# A nanobody against a helix and loop of a MazG domain protein

An alanine lay at the centre of the site, its lone methyl group set among the leucines and longer polar side chains of a helix. It belonged to the target, a bacterial MazG nucleotide pyrophosphohydrolase domain-containing protein, and it faced a nanobody of 120 residues.

Target sequence: MSDADALFDRAASQTVELANRLSESDPKADLWDIADGLLAGAVHYWLYTRQPCGDPRCEQCAPISTAEERLALLLQDVEQYARDSDYYHAPTDLNVGRA

Starting nanobody: QVQLVESGGGLVQPGGSLRLSCAASGFTLSKALMSWVRQAPGEGFEWVSSITSSGLIFDGDSAKGRFTTSRDDAKNTLYLQMSNLQPEDTGVYYCATIESTRSGRLDVSWGQGTQVTVSS

Folding the sequences together gives this model.
């Protein structure tokens, strides 16, 4: 496993651990509010790290140079993470193999 | 080996139309985020449009109302239909694929570009 893969996994697992701590420390906590807050925070930090350098000739920044371009990339990444989740399907979903 | 080859550029009069093509090989285009980007002589890059793997299209200001982005999954090809072209649209048009990676910020692959010249 590369150092970058290890960091990705650690950040993802720590995010879940934070959600667990928040839900355990407050018996009135709504899990939907916790999840929404975590998502908002993740999106915020993701956008922070994708701020362009400001040089219109920079090839690395060209695909993230505008807000709409960054949103397109964000949505692409979020879709991939959703599809990779164990929770992408619910047990009650009607899909292939229901014979 | 990811390869992107643009074609369909040329000389056109103001008000004219062109359809650009971007043939992809070495990956499945419909699973990637694809973009059109242009560069006028002596200028920086200007984003034109993007299409996500799920088919959601984002248009830059220069494209809205005049350019249409699409793809043909069977041909592994991205298209840009340009209409009502003006001299300001002159430049080299590139297609690009963009991927976030674990070992770098972005993995961006560019085609060699196709020249569009709008002149009377």
């Amino acid at each position: 496993m590369s150092d970058a893969d290890a960091l990705f996994d650690r950040a993802a697992s720590q995010t879940v651990e934070l959600a667990n701590r928040l839900s355990e420390s407050d018996p009135k906590a709504d899990l939907w509010d916790i999840a929404d807050g975590l998502l908002a925070g993740a999106v915020h930090y993701w956008l922070y790290t994708r701020q362009p350098c400001g040089d219109p000739r920079c090839e690395q920044c060209a695909p993230i140079s505008t807000a709409e371009e960054r949103l397109a990339l964000l949505l692409q990444d979020v879709e991939q993470y959703a599809r990779d989740s164990d929770y992408y399907h619910a047990p009650t979903d009607l899909n292939v193999g229901r014979a | 080996q990811v390869q992107l080859v643009e074609s369909g550029g040329g000389l056109v009069q103001p008000g004219g139309s062109l359809r650009l093509s971007c043939a992809a090989s070495g990956f499945t285009l419909s699973k990637a985020l694809m973009s059109w980007v242009r560069q006028a002589p002596g200028e920086g890059f200007e984003w034109v449009s993007s299409i996500t793997s799920s088919g959601l299209i984002f248009d830059g200001d220069s494209a809205k109302g005049r350019f249409t982005t699409s793809r043909d999954d069977a041909k592994n090809t991205l298209y840009l239909q340009m209409s009502n072209l003006q001299p300001e649209d002159t430049g080299v048009y590139y297609c690009a694929t963009i991927e976030s990676t674990r070992s770098g910020r972005l993995d961006v692959s560019w085609g060699q570009g196709t020249q569009v010249t709008v002149s009377s």

Structures and changes in binding were predicted by computation, and neither was confirmed by measurement. Numbering runs sequentially along each chain and follows no antibody scheme.

The nanobody met the helix around this alanine, Ala72, with residues from its three complementarity-determining regions (CDRs) and with framework Trp47. Its CDR3 and framework also lay against the target loop from Pro56 to Ile64. Each design was made from the best so far, the incumbent, and compared with it.

## The central helix and its flanks

The first design changed serine 54 to asparagine, serine 100 to arginine and leucine 106 to phenylalanine. On the target, Ser54 had hydrogen-bonded to Glu79, Ser100 had bonded to Arg50 and Asp77, and Leu106 had rested on Ile64. Adding these substitutions was predicted to make binding far weaker. No reliable binding arrangement emerged, perhaps because the larger side chains lacked room.

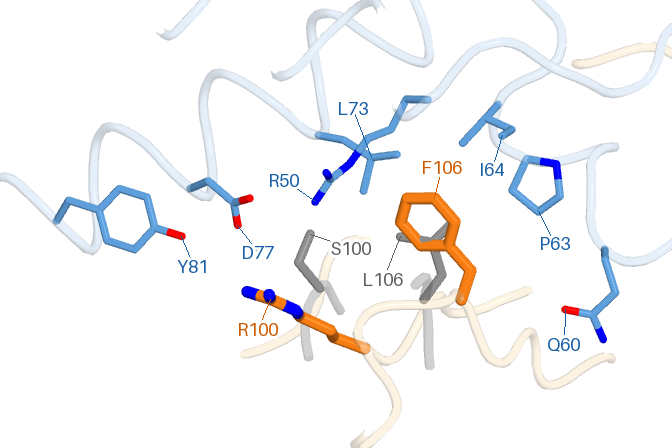
Leucine 106 to phenylalanine and serine 100 to arginine near target Arg50, Ile64 and Asp77, with old side chains gray, new ones orange and target residues blue. In every panel, a dashed line is a polar contact in that particular model; only those that persist from model to model count as bonds in the text.

In CDR2, serine 50 to lysine came with threonine 52 to leucine and phenylalanine 58 to tyrosine. Ser50 and Thr52 had grazed the target's Ala72, while Phe58 covered its Leu71, Ala72 and Leu75. Compared with the incumbent, this set was predicted to reduce affinity sharply. The nanobody could not be placed with confidence, and burial of the lysine's charge was one possible cause.

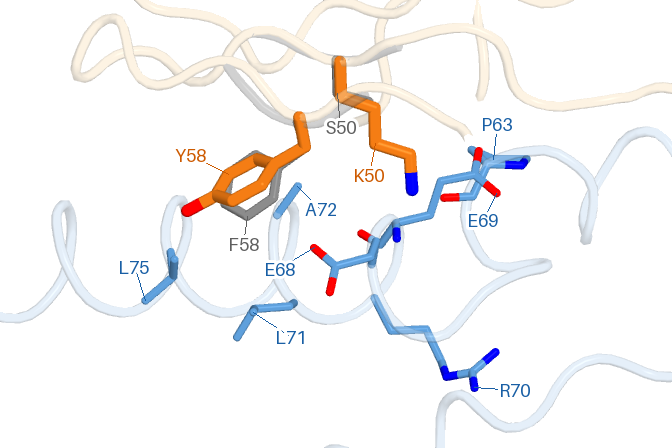
Phenylalanine 58 to tyrosine and serine 50 to lysine, overlaid on the incumbent's pose near target Leu71, Ala72 and Leu75.

Leucine 33 to valine was paired with arginine 102 to leucine. Leu33, in CDR1, had lain against target Ala72, Leu73 and Gln76, and Arg102, in CDR3, against target Ala4, Asp5 and Phe8. The pair was a large predicted loss for binding. The complex was too uncertain to interpret, although either shorter side chain might have fallen short of its partners.

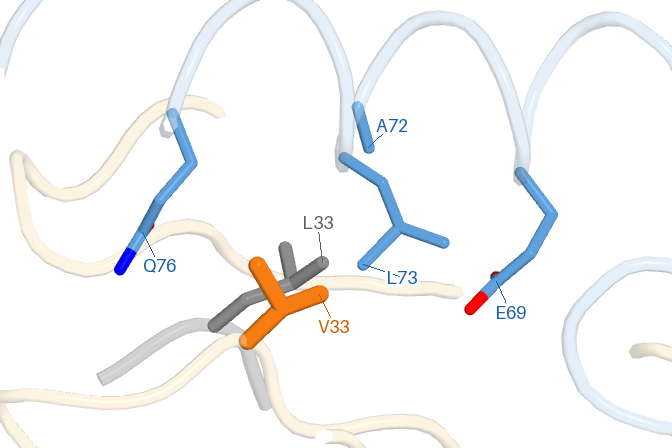
Leucine 33 to valine beside target Ala72, Leu73 and Gln76.

Serine 100 to asparagine and leucine 106 to phenylalanine altered the CDR3 residues that met target Arg50, Asp77 and Ile64. There was reason to expect much weaker binding. No dependable structure resulted. As in the first design, both positions had grown together, so crowding at either was plausible.

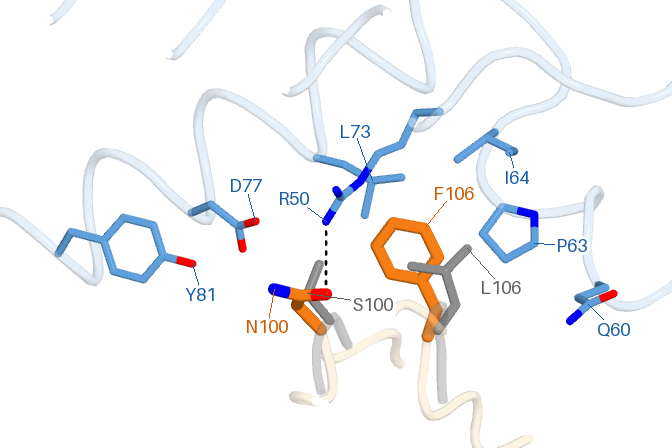
Leucine 106 to phenylalanine and serine 100 to asparagine near target Arg50, Ile64 and Asp77.

## Between the helix and the loop

Lysine 31 to glutamate, in CDR1, accompanied isoleucine 98 to valine, in CDR3. The lysine had brushed target Gln76, and the isoleucine had leaned on target Pro63. Adding the pair was expected to make binding tighter, and this design became the incumbent. Val98 kept the proline contact with one carbon fewer, and Glu31 made a backbone hydrogen bond to Gln76. Since that bond needed no carboxylate, the nanobody may simply have settled more closely, but neither substitution could be credited alone.

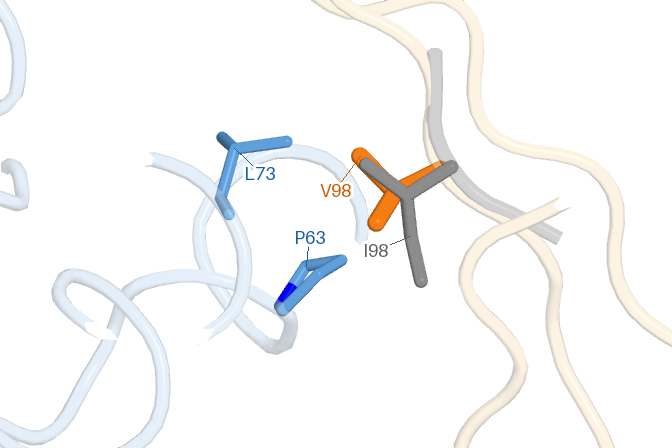
Isoleucine 98 to valine beside target Pro63 and Leu73.

Serine 103 to phenylalanine and leucine 106 to glutamine replaced a faint contact with target Ala4 and a nonpolar one with target Ile64. Relative to the incumbent, they were predicted to reduce affinity greatly. Yet Phe103 packed against Ala4, Gln106 still met Ile64, and the binder's Val98 and Arg102 gained, respectively, a contact with target Leu73 and a salt bridge to target Asp9. These contacts did not explain the loss, though an amide may have suited Ile64 poorly.

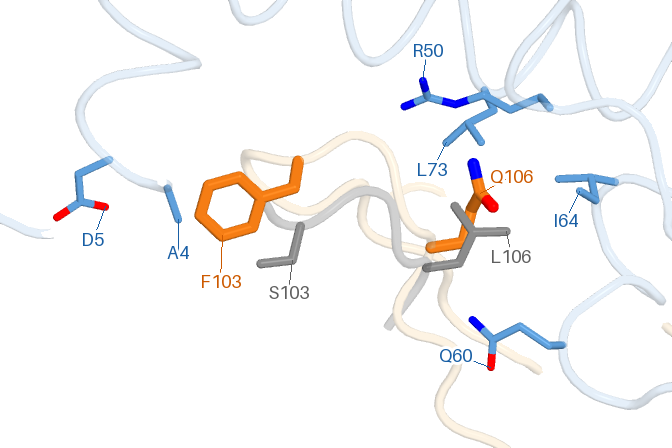
Leucine 106 to glutamine and serine 103 to phenylalanine near target Ile64 and Ala4.

Leucine 33 to glutamine and valine 98 to leucine changed the residues lying over target Ala72 and Pro63, respectively. The combination was a heavy computed loss for binding. It gave no trustworthy complex, possibly because a buried glutamine would shed water without finding enough hydrogen-bond partners.

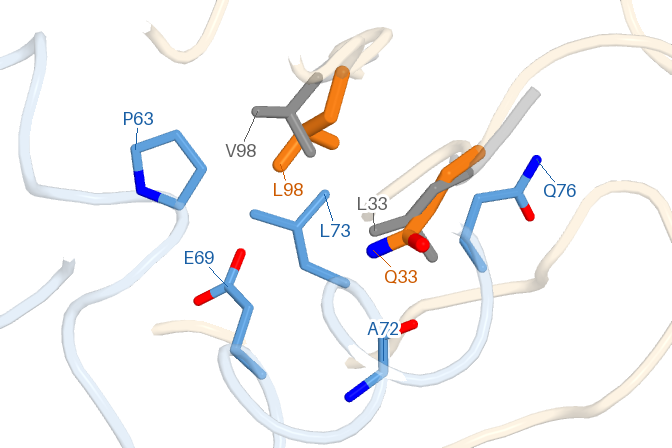
Leucine 33 to glutamine and valine 98 to leucine near target Pro63, Ala72 and Leu73.

## CDR1 and CDR2 along the helix

Leucine 56 to tyrosine was combined with phenylalanine 58 to tryptophan. Leu56 had only skimmed target Leu75, at the edge of the patch under the binder's Phe58. Binding was expected to be much weaker. Trp58 met the same target residues as before, Tyr56 found no lasting partner, and the binder's Glu31 lost its bond to target Gln76. The added bulk may have shifted the nanobody on the helix.

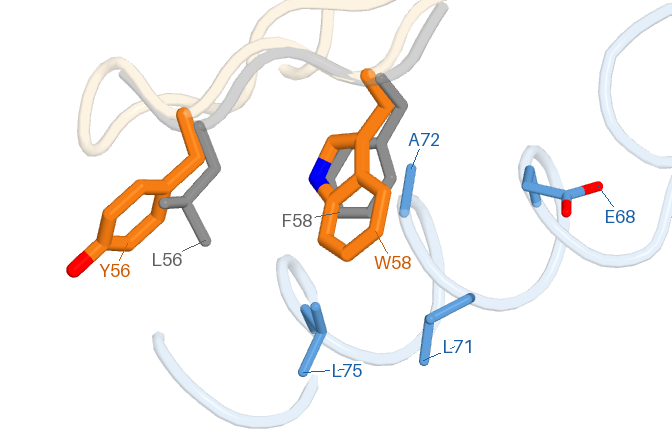
Phenylalanine 58 to tryptophan and leucine 56 to tyrosine near target Leu71, Ala72 and Leu75.

The next design changed serine 53 to proline, serine 54 to aspartate and valine 108 to phenylalanine. The serines had hydrogen-bonded to target Gln76 and Glu79, respectively, and the valine had touched target Pro63. Adding all three was predicted to weaken binding severely. No clear pose was found. A lost hydroxyl, repulsion from Glu79 and crowding at Pro63 were all possible causes.

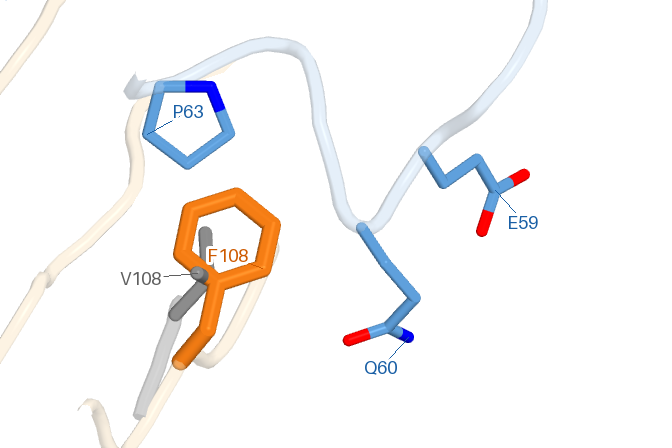
Valine 108 to phenylalanine beside target Glu59, Gln60 and Pro63.

Alanine 32 to isoleucine joined leucine 33 to asparagine and serine 54 to tyrosine. The old residues had, in turn, grazed the target's Gln76, covered its Ala72 and Leu73, and bonded to its Glu79. Against the incumbent, the set was predicted to lower affinity markedly. The arrangement was again uncertain, consistent with a need for leucine at binder position 33 without establishing it.

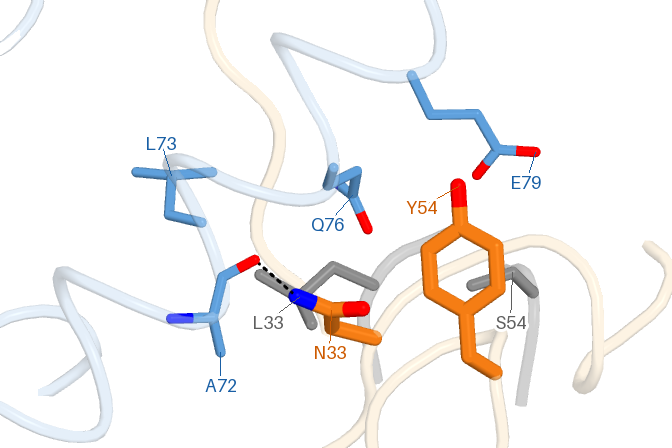
Leucine 33 to asparagine and serine 54 to tyrosine near target Ala72, Gln76 and Glu79.

Leucine 33 to phenylalanine and phenylalanine 58 to tryptophan enlarged two side chains that shared target Ala72. Together they were a large modelled loss for binding. No convincing complex formed, which suggested that shape mattered here as well as nonpolar character.

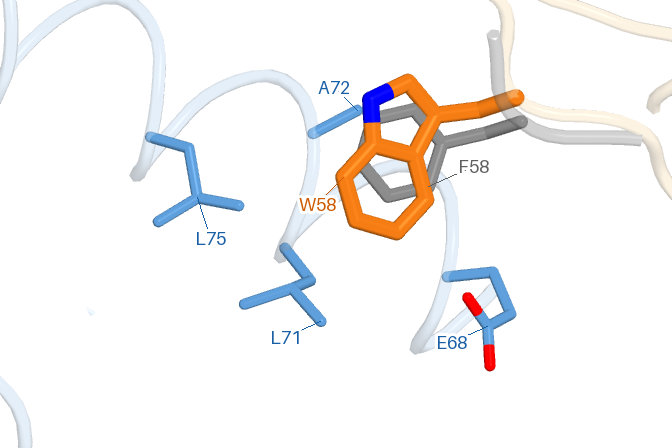
Phenylalanine 58 to tryptophan beside target Leu71, Ala72 and Leu75.

Serine 50 to threonine and threonine 52 to isoleucine came with glutamate 99 to arginine. Ser50 had scarcely reached target Ala72, Thr52 had brushed both Ala72 and Gln76, and Glu99 had no consistent partner. There was reason to expect stronger binding, and the design became the incumbent. Thr50 now packed against target Ala72, and Ile52 against Ala72, Leu75 and Gln76. Elsewhere, the binder's Ser54 lost its bond to target Glu79, and its Arg102 left target Ala4. The modestly larger, branched side chains probably filled spare room above the alanine. Arg99 made no stable contact, but its charge might have helped near this acidic target.

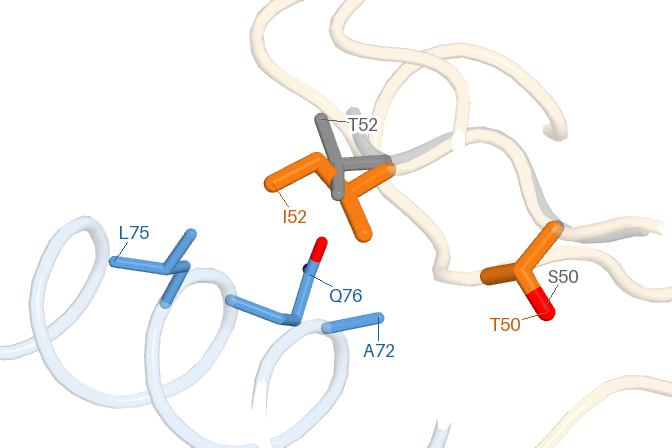
Threonine 52 to isoleucine and serine 50 to threonine beside target Ala72, Leu75 and Gln76.

Serine 53 to aspartate was paired with arginine 102 to threonine. In this incumbent, Ser53 hydrogen-bonded to target Gln76 and Glu79, while Arg102 formed a salt bridge with target Asp5 and lay against Phe8. Adding the pair was predicted to make binding far weaker. Asp53 kept the backbone bond to Gln76 but brought a negative charge close to Glu79. Thr102 made only a hydrogen bond to Asp5, and the binder's Ile52 lost target Leu75. Repulsion and the missing salt bridge were both plausible costs.

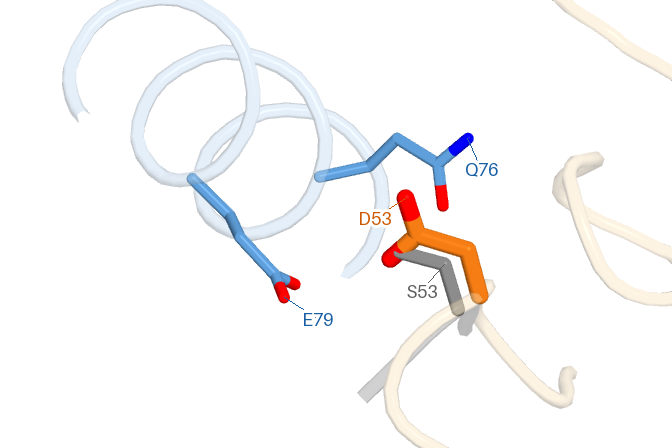
Serine 53 to aspartate beside target Gln76 and Glu79.

Leucine 33 to phenylalanine and isoleucine 52 to aspartate replaced two residues that each touched target Ala72 and Gln76. Compared with the incumbent, they were predicted to cut affinity steeply. The pose was unreliable, perhaps because the ring crowded the helix or the carboxylate resisted burial.

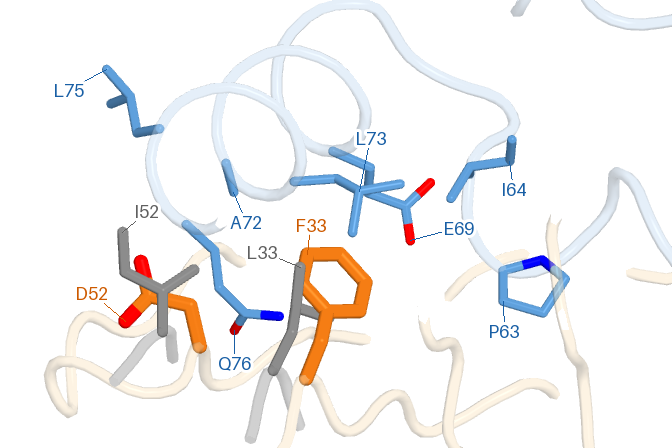
Leucine 33 to phenylalanine and isoleucine 52 to aspartate near target Ala72, Leu73, Leu75 and Gln76.

## CDR3 and its partners

Phenylalanine 58 to leucine and leucine 106 to alanine changed the residues covering the target's Leu71, Ala72 and Leu75 patch and its Ile64. This was a major predicted loss for binding. Leu58 touched target Glu68 and Ala72 but neither leucine, and Ala106 merely grazed target Gln60. New contacts from the binder's Val98, Arg102 and Trp110 apparently did not make up for the uncovered nonpolar surface.

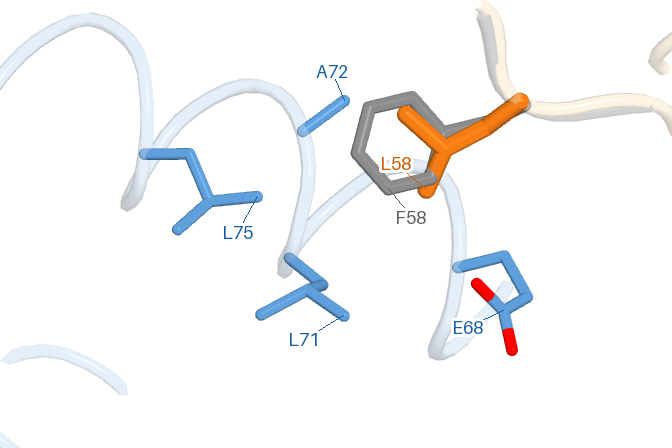
Phenylalanine 58 to leucine beside target Glu68, Leu71, Ala72 and Leu75.

Serine 54 to histidine and valine 108 to histidine followed. The serine by now only brushed target Glu79, and the valine sat on target Pro63. Much weaker binding was expected. His54 nevertheless hydrogen-bonded to Glu79, and His108 kept Pro63 while bonding to the backbone of target Glu59. The binder's Trp110 lost its contact with Glu59, so the new bonds may have come at the expense of existing packing.

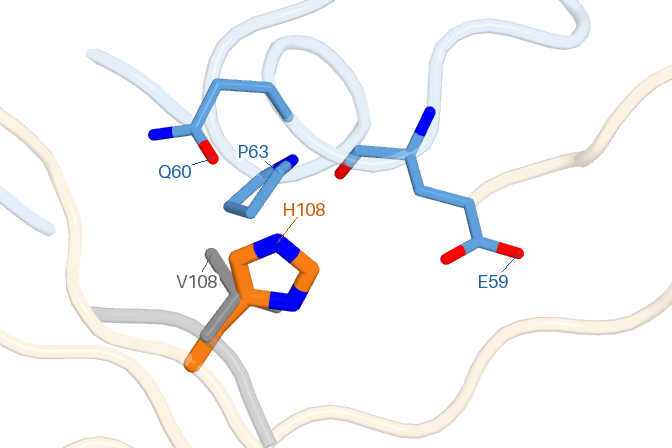
Valine 108 to histidine beside target Glu59, Gln60 and Pro63.

Serine 100 to arginine and arginine 102 to isoleucine altered the hydrogen-bond partner of target Asp77 and the residue spanning target Asp5 and Phe8. Adding them was predicted to weaken binding greatly. Arg100 bonded to target Tyr81 instead of Asp77, and Ile102 only skimmed target Ser2, Ala4 and Asp5. Both aspartates had lost their polar partners on the binder, a likely cost.

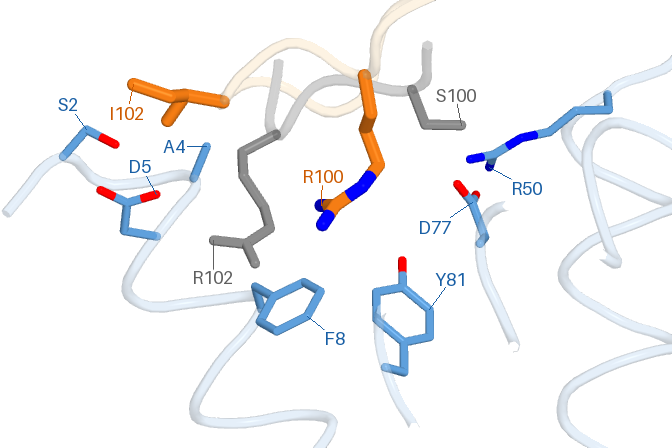
Serine 100 to arginine and arginine 102 to isoleucine near target Asp5, Phe8, Asp77 and Tyr81.

Valine 98 to leucine and serine 100 to threonine each added a carbon to the residues contacting target Pro63 and Asp77. Relative to the incumbent, the pair was predicted to reduce affinity sharply. Both contacts survived, and Leu98 also reached target Leu73, so the contacts offered no explanation.

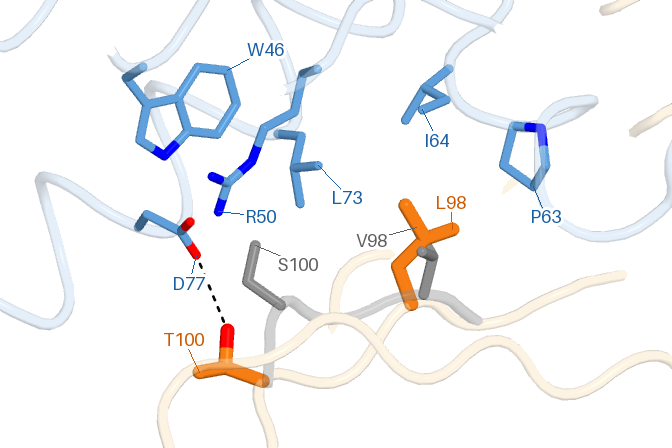
Serine 100 to threonine and valine 98 to leucine near target Pro63, Leu73 and Asp77.

## The interface as a whole

The best design carried lysine 31 to glutamate, serine 50 to threonine, threonine 52 to isoleucine, isoleucine 98 to valine and glutamate 99 to arginine. It was predicted to bind far better than the starting nanobody, with moderate confidence in the modelled interface.

Final nanobody: QVQLVESGGGLVQPGGSLRLSCAASGFTLSEALMSWVRQAPGEGFEWVSTIISSGLIFDGDSAKGRFTTSRDDAKNTLYLQMSNLQPEDTGVYYCATVRSTRSGRLDVSWGQGTQVTVSS

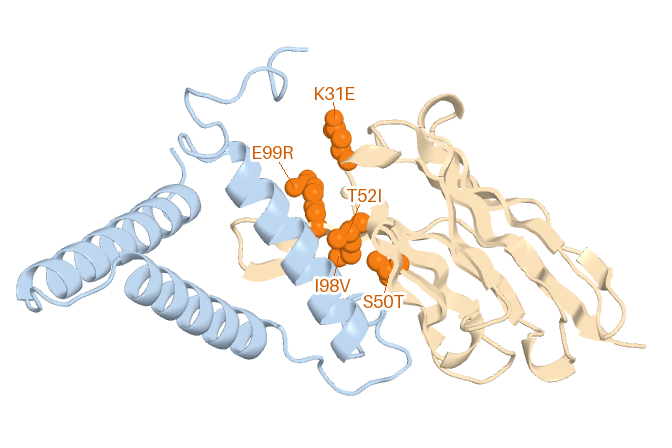
The final complex, with the target pale blue, the binder pale orange and side chains that differ from the start shown as orange spheres.

Because substitutions always came in groups, preferences at single positions remained inferences. The predictions favored close, mostly nonpolar packing around target Ala72, supplied by the binder's Leu33, Thr50, Ile52 and Phe58. Over target Pro63 and Ile64 they favored the aliphatic Val98, Val108 and Leu106. The framework contacts from Gly42, Phe45, Trp47 and Trp110 completed this surface, although those residues were never varied.

Around that core, the predictions favored small hydroxyl groups at binder positions 53 and 100, serving target Gln76, Glu79 and Asp77, and an arginine at position 102 for target Asp5 and Phe8. They disfavored designs that enlarged the rings over the helix, trimmed its nonpolar cover, put charges or amides on nonpolar patches, or set an acid beside target Glu79. Extra contacts alone did not ensure better predicted binding.